# Sequence changes and predicted binding in a helical minibinder against a cupin-domain protein

The target is a Cupin 2 conserved barrel domain-containing protein from Bacillota, and the binder is a minibinder of 86 residues.

Target sequence: MTKVAEDLGVVLQGSNYTVVKKAGKKGDTVEKHNHPDVNVLFTVVKGHMEVTIAEKEVFHVVPGQILSFDGSSTISTKFIEDSEFFVTLILKKL

Starting binder sequence: QKSAAQALAIKAMKRMLLTIAAMERSKQYNKFRKLFKKAKKQDPKEAAKIYRKGERIFREAMRSNGFSMGEEILEAFRRVRKRLKQ

A model of the two together, with the target as the first chain:
């Protein structure tokens, strides 16, 4: 189905993927978590996100950039600025 | 051999799994993930307990995290489960 989606929360869902839109304020954090069997695309559309992968590798993601990682790794985040981003969760072939 | 109803049930559980993944809750995700994998291995009639347990976990995840869309997903899953009993 052809759709334009911009609302917060789960915005798109297909047979093997889900896209969620998230937003937060400068200083907000998200504790570490993971999703085995999922590939993750982290796409920033506004602001500046600091993303920590595997509790060690730190990436800065700004508008126009995508961070791609294996969901078996842990992720935690910090909002460097008020930010909006999409998380695309793609189920691996099982 | 898989039936059309079994394929629909597995598709619905896949949708539920990905919805839980969006919640950033590793424990609930991993619990459901294990059930999903077990359900894929079972004859549909033998998987009925697994489907009911999966539905309960998904409902609790929706309630705990405030997502409102879960009721539509639950209703679709209930319809598929009913067809498997017949």
């Amino acid at each position: 189905m052809t759709k334009v989606a911009e609302d917060l929360g789960v915005v798109l869902q297909g047979s093997n993927y889900t896209v969620v839109k998230k937003a937060g304020k400068k200083g907000d954090t998200v504790e570490k978590h993971n999703h085995p069997d999922v590939n993750v695309l982290f796409t920033v559309v506004k602001g500046h996100m600091e993303v920590t992968i595997a509790e060690k590798e730190v990436f800065h993601v700004v508008p126009g950039q995508i961070l791609s990682f294996d969901g078996s790794s842990t992720i935690s985040t910090k909002f460097i600025e008020d930010s909006e981003f999409f998380v695309t969760l793609i189920l691996k072939k099982l | 051999q898989k039936s059309a109803a079994q394929a629909l049930a597995i598709k619905a559980m896949k949708r539920m799994l990905l919805t839980i993944a969006a919640m950033e809750r590793s424990k609930q995700y991993n619990k459901f993930r294990k059930l999903f994998k077990k359900a894929k291995k079972q004859d549909p009639k033998e998987a009925a307990k697994i489907y009911r347990k999966g539905e309960r976990i998904f409902r609790e995840a929706m309630r705990s995290n405030g997502f409102s869309m879960g009721e539509e997903i639950l209703e679709a899953f209930r319809r598929v489960r009913k067809r498997l009993k017949q």

Every structure and every binding outcome described here was computed, and none was measured.

The site combines target strands, including Q13, Y17, V20, K22, L89 and L91, with loops that carry K3, V10, N16, H33 to D37 and L94. In the starting model, binder helix 1 lay over the strands: L18 rested against N16, Y17, L89 and L91, while A22 met V20. E24, in the loop after that helix, formed a salt bridge with target K22. Helix 2 faced the H35 to D37 loop through Y29, N30, R33 and K37, and its F36 reached L94. Each trial below was compared with the current lead, the best design up to that point.

## Trial 1: L to D at position 18, A to I at position 22

This trial combined two helix 1 swaps, L to D at position 18 and A to I at position 22. The L18D/A22I variant showed much poorer predicted binding, and the starting design remained the lead. L18 had sat among Y17, L89 and L91 of the target, and A22 had touched V20 while its backbone hydrogen-bonded to K22. The variant had no reliable modelled pose, so its new contacts are unknown. A charged D probably suits that largely hydrophobic patch badly, but the pair was not separated.

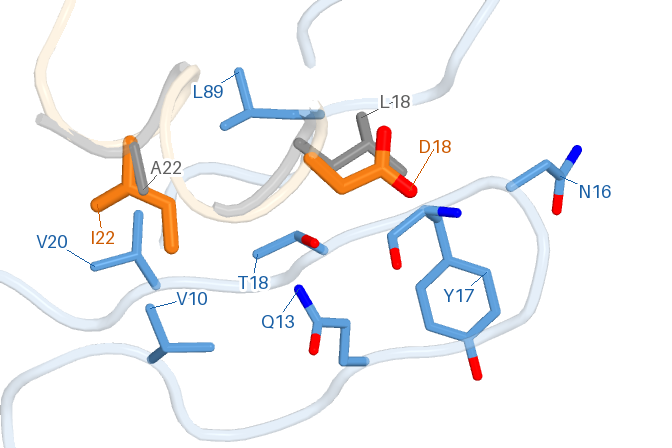
Close-up of L18D and A22I, with the variant laid onto the earlier design's pose: old side chains gray, new ones orange, and target residues V10, Q13, N16, Y17, T18, V20 and L89 blue. Throughout, dashed lines are the polar contacts of just the one model drawn; a bond that most other predictions lack is treated as absent in the text.

## Trial 2: R to I at position 33, K to H at position 37

Here two helix 2 residues changed, R to I at position 33 and K to H at position 37. Together, R33I and K37H made predicted binding weaker, and the lead did not change. Both original side chains had formed salt bridges with target D37, and R33 had also lain against P36. The variant's pose was too uncertain to read. Isoleucine cannot pair with an acid and histidine is only partly charged near neutral pH, so weaker charge pairing is a likely reason, though neither swap was tested alone.

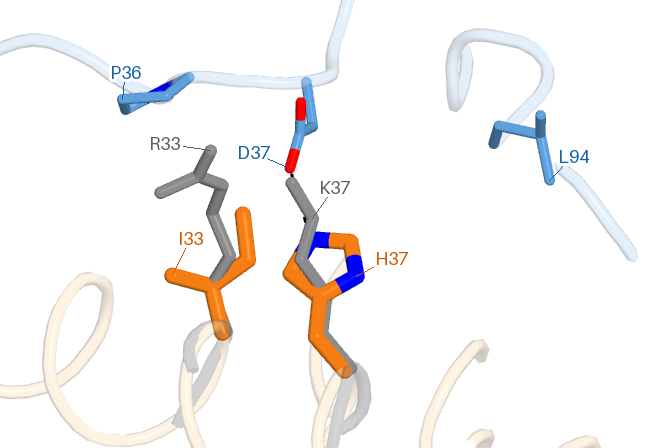
Close-up of R33I and K37H with target residues P36, D37 and L94.

## Trial 3: E to R at position 24

The single swap was E to R at position 24, in the loop after helix 1. In comparison to the current lead, the binder carrying E24R showed a predicted loss of affinity for the target, and E24 was kept. E24 had paired with target K22 and rested against K22 and H33. No dependable pose was obtained for R24, but the swap puts a positive charge where a negative one had faced a lysine, so repulsion is a reasonable inference.

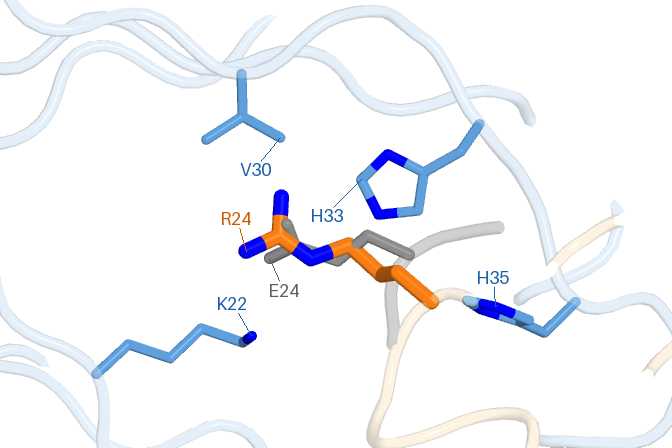
Close-up of E24R with target residues K22, V30, H33 and H35.

## Trial 4: M to F at position 69

The swap was M to F at position 69, in the loop leading to helix 4. For the binder carrying M69F, the predicted association with the target was about on par with the current lead, so the swap was not carried forward. M69 had made no lasting contact, whereas F69 rested against target V10. Elsewhere, N30 lost its contact with P36. The new hydrophobic contact may have been offset by that loss, but the contacts do not settle the matter.

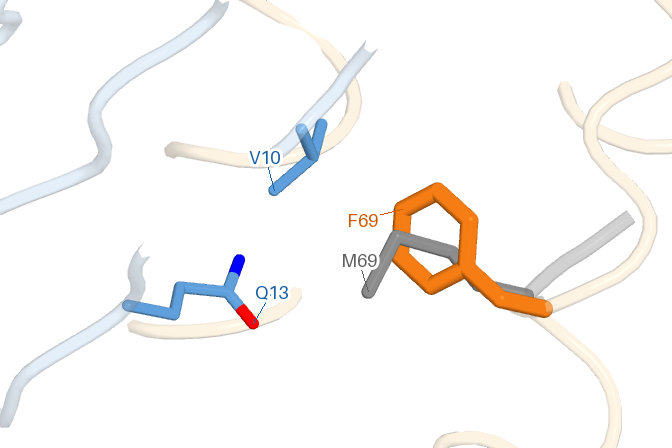
Close-up of M69F with target residues V10 and Q13.

## Trial 5: R to M at position 15

The swap was R to M at position 15 on helix 1. The predicted interface with the target after R15M was plausibly more stable, and M15 was carried forward in a new lead. The residue's own contacts did not change: its backbone still hydrogen-bonded to Q13, and it still lay against that residue. Elsewhere, L18 reached V38, F67 reached V10, and E72 formed a salt bridge with K3, while N30 lost P36 and R33 lost its contact with the side of D37. The gain may reflect these wider shifts, since nothing at position 15 itself explains it.

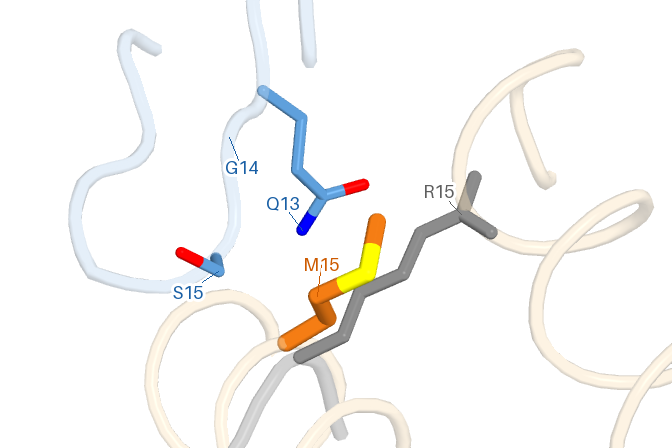
Close-up of R15M with target residues Q13, G14 and S15.

## Trial 6: L to M at position 18, E to K at position 72

This trial joined L to M at position 18 on helix 1 with E to K at position 72 on helix 4. The L18M/E72K variant showed poorer predicted binding, leaving the M15 design as the lead. M18 kept V38, L89 and L91 but lost N16 and Y17. K72 lost both the salt bridge with target K3 and the contact with Q13. A lysine facing a lysine should be unfavorable, yet the two swaps came together and the loss cannot be assigned to either.

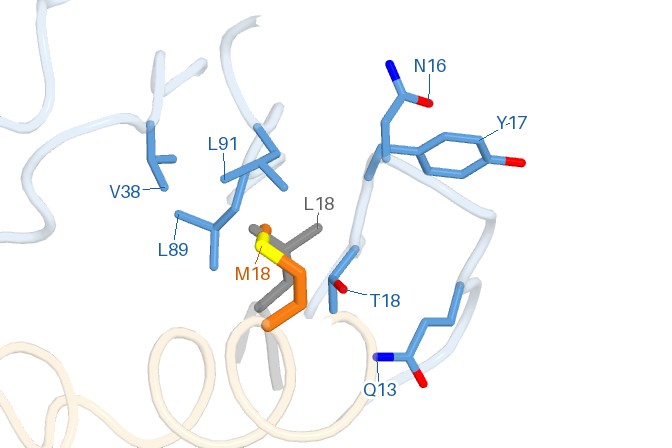
Close-up of L18M with target residues Q13, N16, Y17, T18, V38, L89 and L91.

## Trial 7: E to H at position 24

Position 24 changed again, this time from E to H. E24H made predicted binding weaker, and E24 stayed in the lead. H24 still touched K22 and H33 and formed a hydrogen bond to K22, but the salt bridge and the contact with V30 were gone. S26 also lost its hydrogen bond to the backbone of N34. As with arginine here, the swap removed the negative charge facing K22, which probably contributed to the loss.

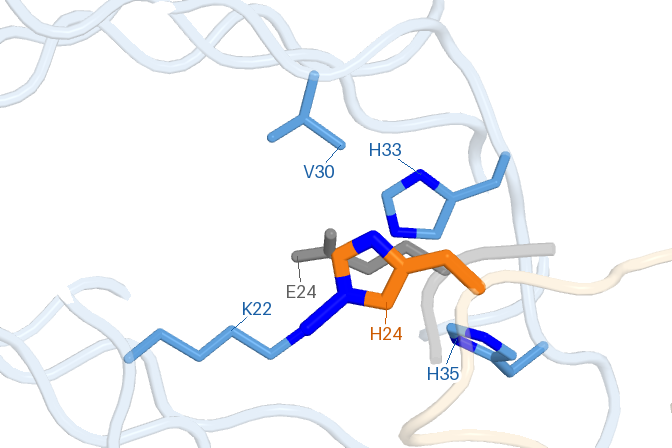
Close-up of E24H with target residues K22, V30, H33 and H35.

## Trial 8: K to E at position 11, I to L at position 73

Two swaps were made, K to E at position 11 on helix 1 and I to L at position 73 on helix 4. In comparison to the current lead, the binder carrying K11E and I73L showed a predicted gain in affinity for the target, and both were carried forward. K11 had lain against S15, while E11 formed a hydrogen bond to it. Residue 73 only grazed Q13 before and after. The new polar contact may have helped, but the separate contributions are unknown.

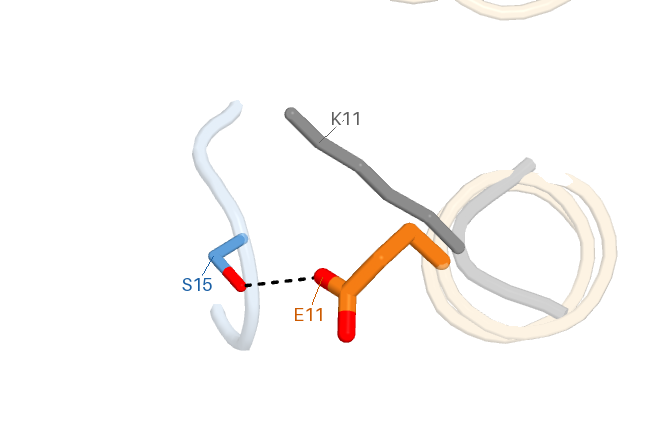
Close-up of K11E with target residue S15.

## Trial 9: S to K at position 68, G to T at position 70

The swaps were S to K at position 68 and G to T at position 70, both in the loop before helix 4. For the binder carrying S68K and G70T, the predicted association with the target was favored over the current lead, and both were carried forward. Neither original residue had made a lasting contact. T70 now rested against V10 and Q13 and hydrogen-bonded to Q13, while K68 came only lightly near V10. F67 gained V20, and E72 lost its contact with Q13 but kept K3. Threonine's mixed polar and nonpolar character fits its two neighbors, though the pair was tested only together.

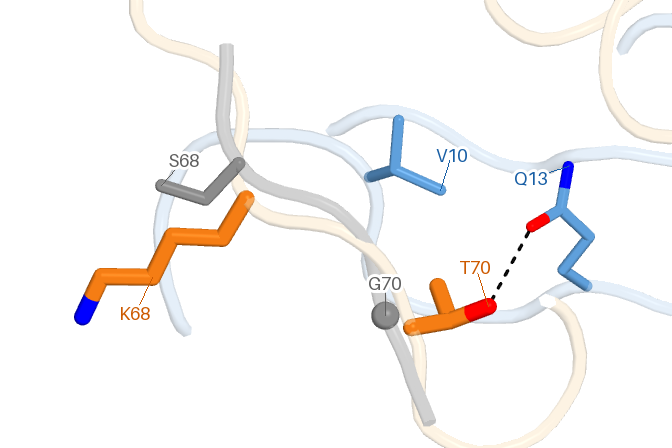
Close-up of G70T and S68K with target residues V10 and Q13.

## Trial 10: E to G at position 24, F to Y at position 67

This trial paired two loop swaps, E to G at position 24 and F to Y at position 67. The predicted interface with the target after E24G and F67Y was plausibly much less stable, and the lead was unchanged. G24 lost the salt bridge with K22 and kept only slight contact with H33 and H35. Y67 held V10 but lost V20. L18 and Y29 both lost V38, although Y29 gained a hydrogen bond to D37. Glycine has no side chain to pair with K22, a likely part of the loss, but the share due to Y67 is unresolved.

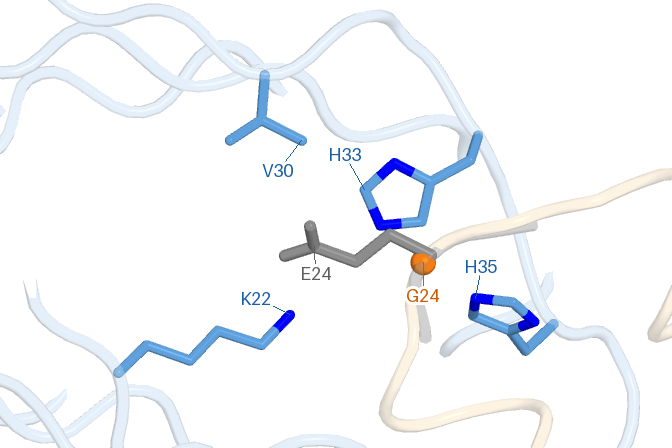
Close-up of E24G with target residues K22, V30, H33 and H35.

## Trial 11: L to Y at position 17, S to H at position 26

The swaps were L to Y at position 17 on helix 1 and S to H at position 26 at the start of helix 2. The L17Y/S26H variant showed poorer predicted binding, and neither swap was kept. Y17 of the binder gained a hydrogen bond to D37 and lay against D37 and L91. H26, however, lost the hydrogen bond that S26 had made to the backbone of N34, and Y29 lost its bond to the backbone of P36. The gains at position 17 evidently did not offset the combined losses.

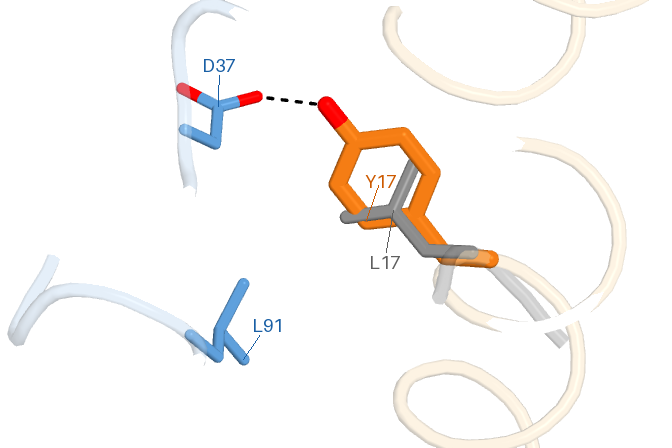
Close-up of L17Y with target residues D37 and L91.

## Trial 12: E to R at position 75

The swap was E to R at position 75 on helix 4. E75R made predicted binding no different, to within a small margin, and it was not carried forward. Neither E75 nor R75 held a lasting contact with the target. That fits a position where even a reversal of charge matters little.

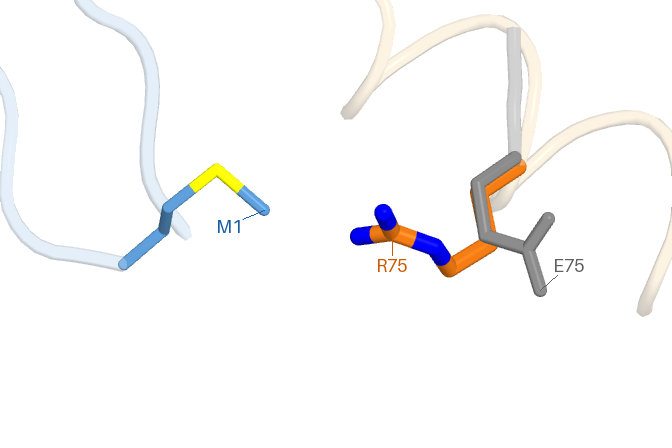
Close-up of E75R with target residue M1.

## Trial 13: A to G at position 21, S to H at position 26

This trial combined A to G at position 21 on helix 1 with S to H at position 26. In comparison to the current lead, the binder carrying A21G and S26H showed a large predicted loss of affinity for the target, and the lead stood. G21 kept its backbone hydrogen bond to H35 but lost the side-chain contact. H26 again lacked the bond to the backbone of N34, and Y29 lost H35 and the backbone of P36 while gaining a hydrogen bond to D37. Glycine also tends to loosen helices, a possible contributor, but the pair was not separated.

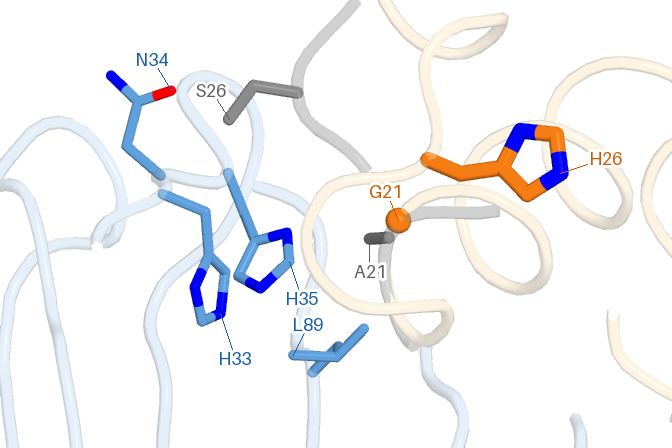
Close-up of A21G and S26H with target residues H33, N34, H35 and L89.

## Trial 14: Y to A at position 29, R to K at position 63

The swaps were Y to A at position 29 on helix 2 and R to K at position 63 on helix 3. For the binder carrying Y29A and R63K, the predicted association with the target was strongly disfavored relative to the current lead, which was retained. Y29 had rested against H35, P36 and V38 and hydrogen-bonded to the backbone of P36; A29 kept only a slight touch on H35. K37 also lost its salt bridge with D37. Residue 63 had no lasting contact in either form, so the missing aromatic ring and hydroxyl are the likelier cause.

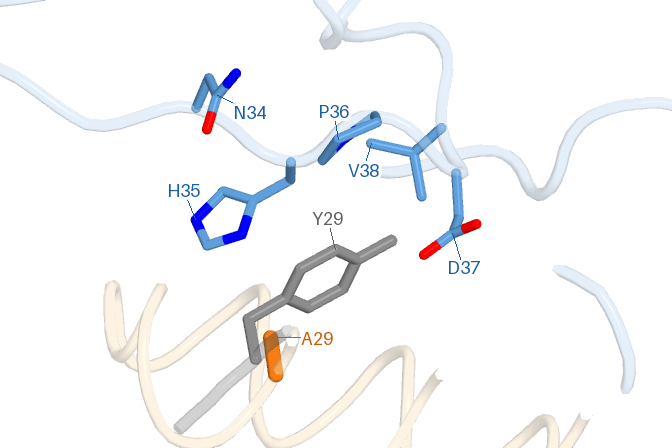
Close-up of Y29A with target residues N34, H35, P36, D37 and V38.

## Trial 15: S to E at position 26, L to M at position 73

Here S became E at position 26 and L became M at position 73 on helix 4. The predicted interface with the target after S26E and L73M was plausibly far less stable, and both swaps were dropped. E26 only skimmed K32, H33 and N34, without the bond to the backbone of N34. M73 gained contact with V10 and Q13. L18 lost T18 and V38, and Y29 exchanged its bond to P36 for bonds to D37. The loss of the serine's hydrogen bond may have contributed, though the effects of the two swaps remain entangled.

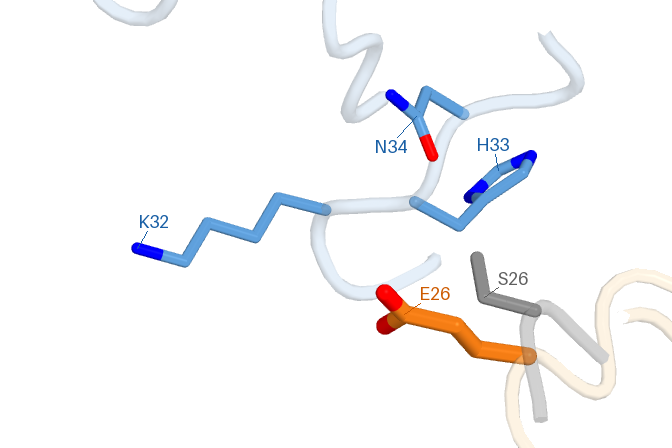
Close-up of S26E with target residues K32, H33 and N34.

## Trial 16: F to L at position 36, L to M at position 84

The last swaps were F to L at position 36 on helix 2 and L to M at position 84 on helix 4. The F36L/L84M variant showed nearly unchanged predicted binding and did not replace the lead. L36 still rested against target L94, and residue 84 made no lasting contact in either form. M15 gained G14 and S15, while E24 lost V30. Retained hydrophobic contact with L94 is consistent with the small effect.

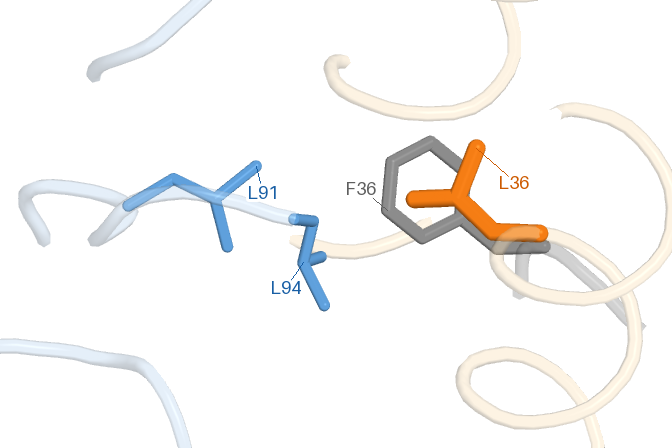
Close-up of F36L with target residues L91 and L94.

## Final design and what this target wants

The overall best was the lead from trial 9, carrying K11E, R15M, S68K, G70T and I73L. It was predicted to bind far better than the starting design, with a confidently modelled interface.

Final binder sequence: QKSAAQALAIEAMKMMLLTIAAMERSKQYNKFRKLFKKAKKQDPKEAAKIYRKGERIFREAMRSNGFKMTEELLEAFRRVRKRLKQ

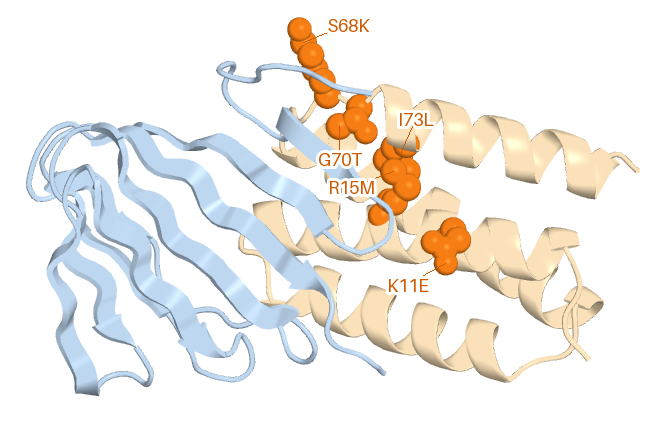
The whole final complex, with the target pale blue, the binder pale orange, and the side chains that differ from the start shown as orange spheres.

The predictions favor a hydrophobic residue at position 18, where leucine covers Y17, V38, L89 and L91. Aspartate there was part of a greatly weakened pair, and methionine part of a weakened one. Position 24 calls for glutamate opposite K22: arginine and histidine each lowered predicted binding alone, and glycine did so in company.

Against the H33 to D37 loop, the predictions favor a small hydroxyl side chain at position 26 and a tyrosine at position 29. Histidine and glutamate at 26 always came with losses, but never as lone swaps. Positive residues at 33 and 37 suit D37, although they were tested only as a pair. Position 36 needs a hydrophobic side chain near L94, and leucine appears to serve about as well as phenylalanine.

Around Q13 and V10, methionine at position 15 was favored on its own, for reasons the contacts leave open. Threonine at 70 offers both polar and nonpolar contact, and glutamate at 72 suits K3, with each judged only alongside another swap. The main things to avoid are a charge buried against the hydrophobic strands, a positive charge facing K22 or K3, and the loss of the aromatic side chain at position 29.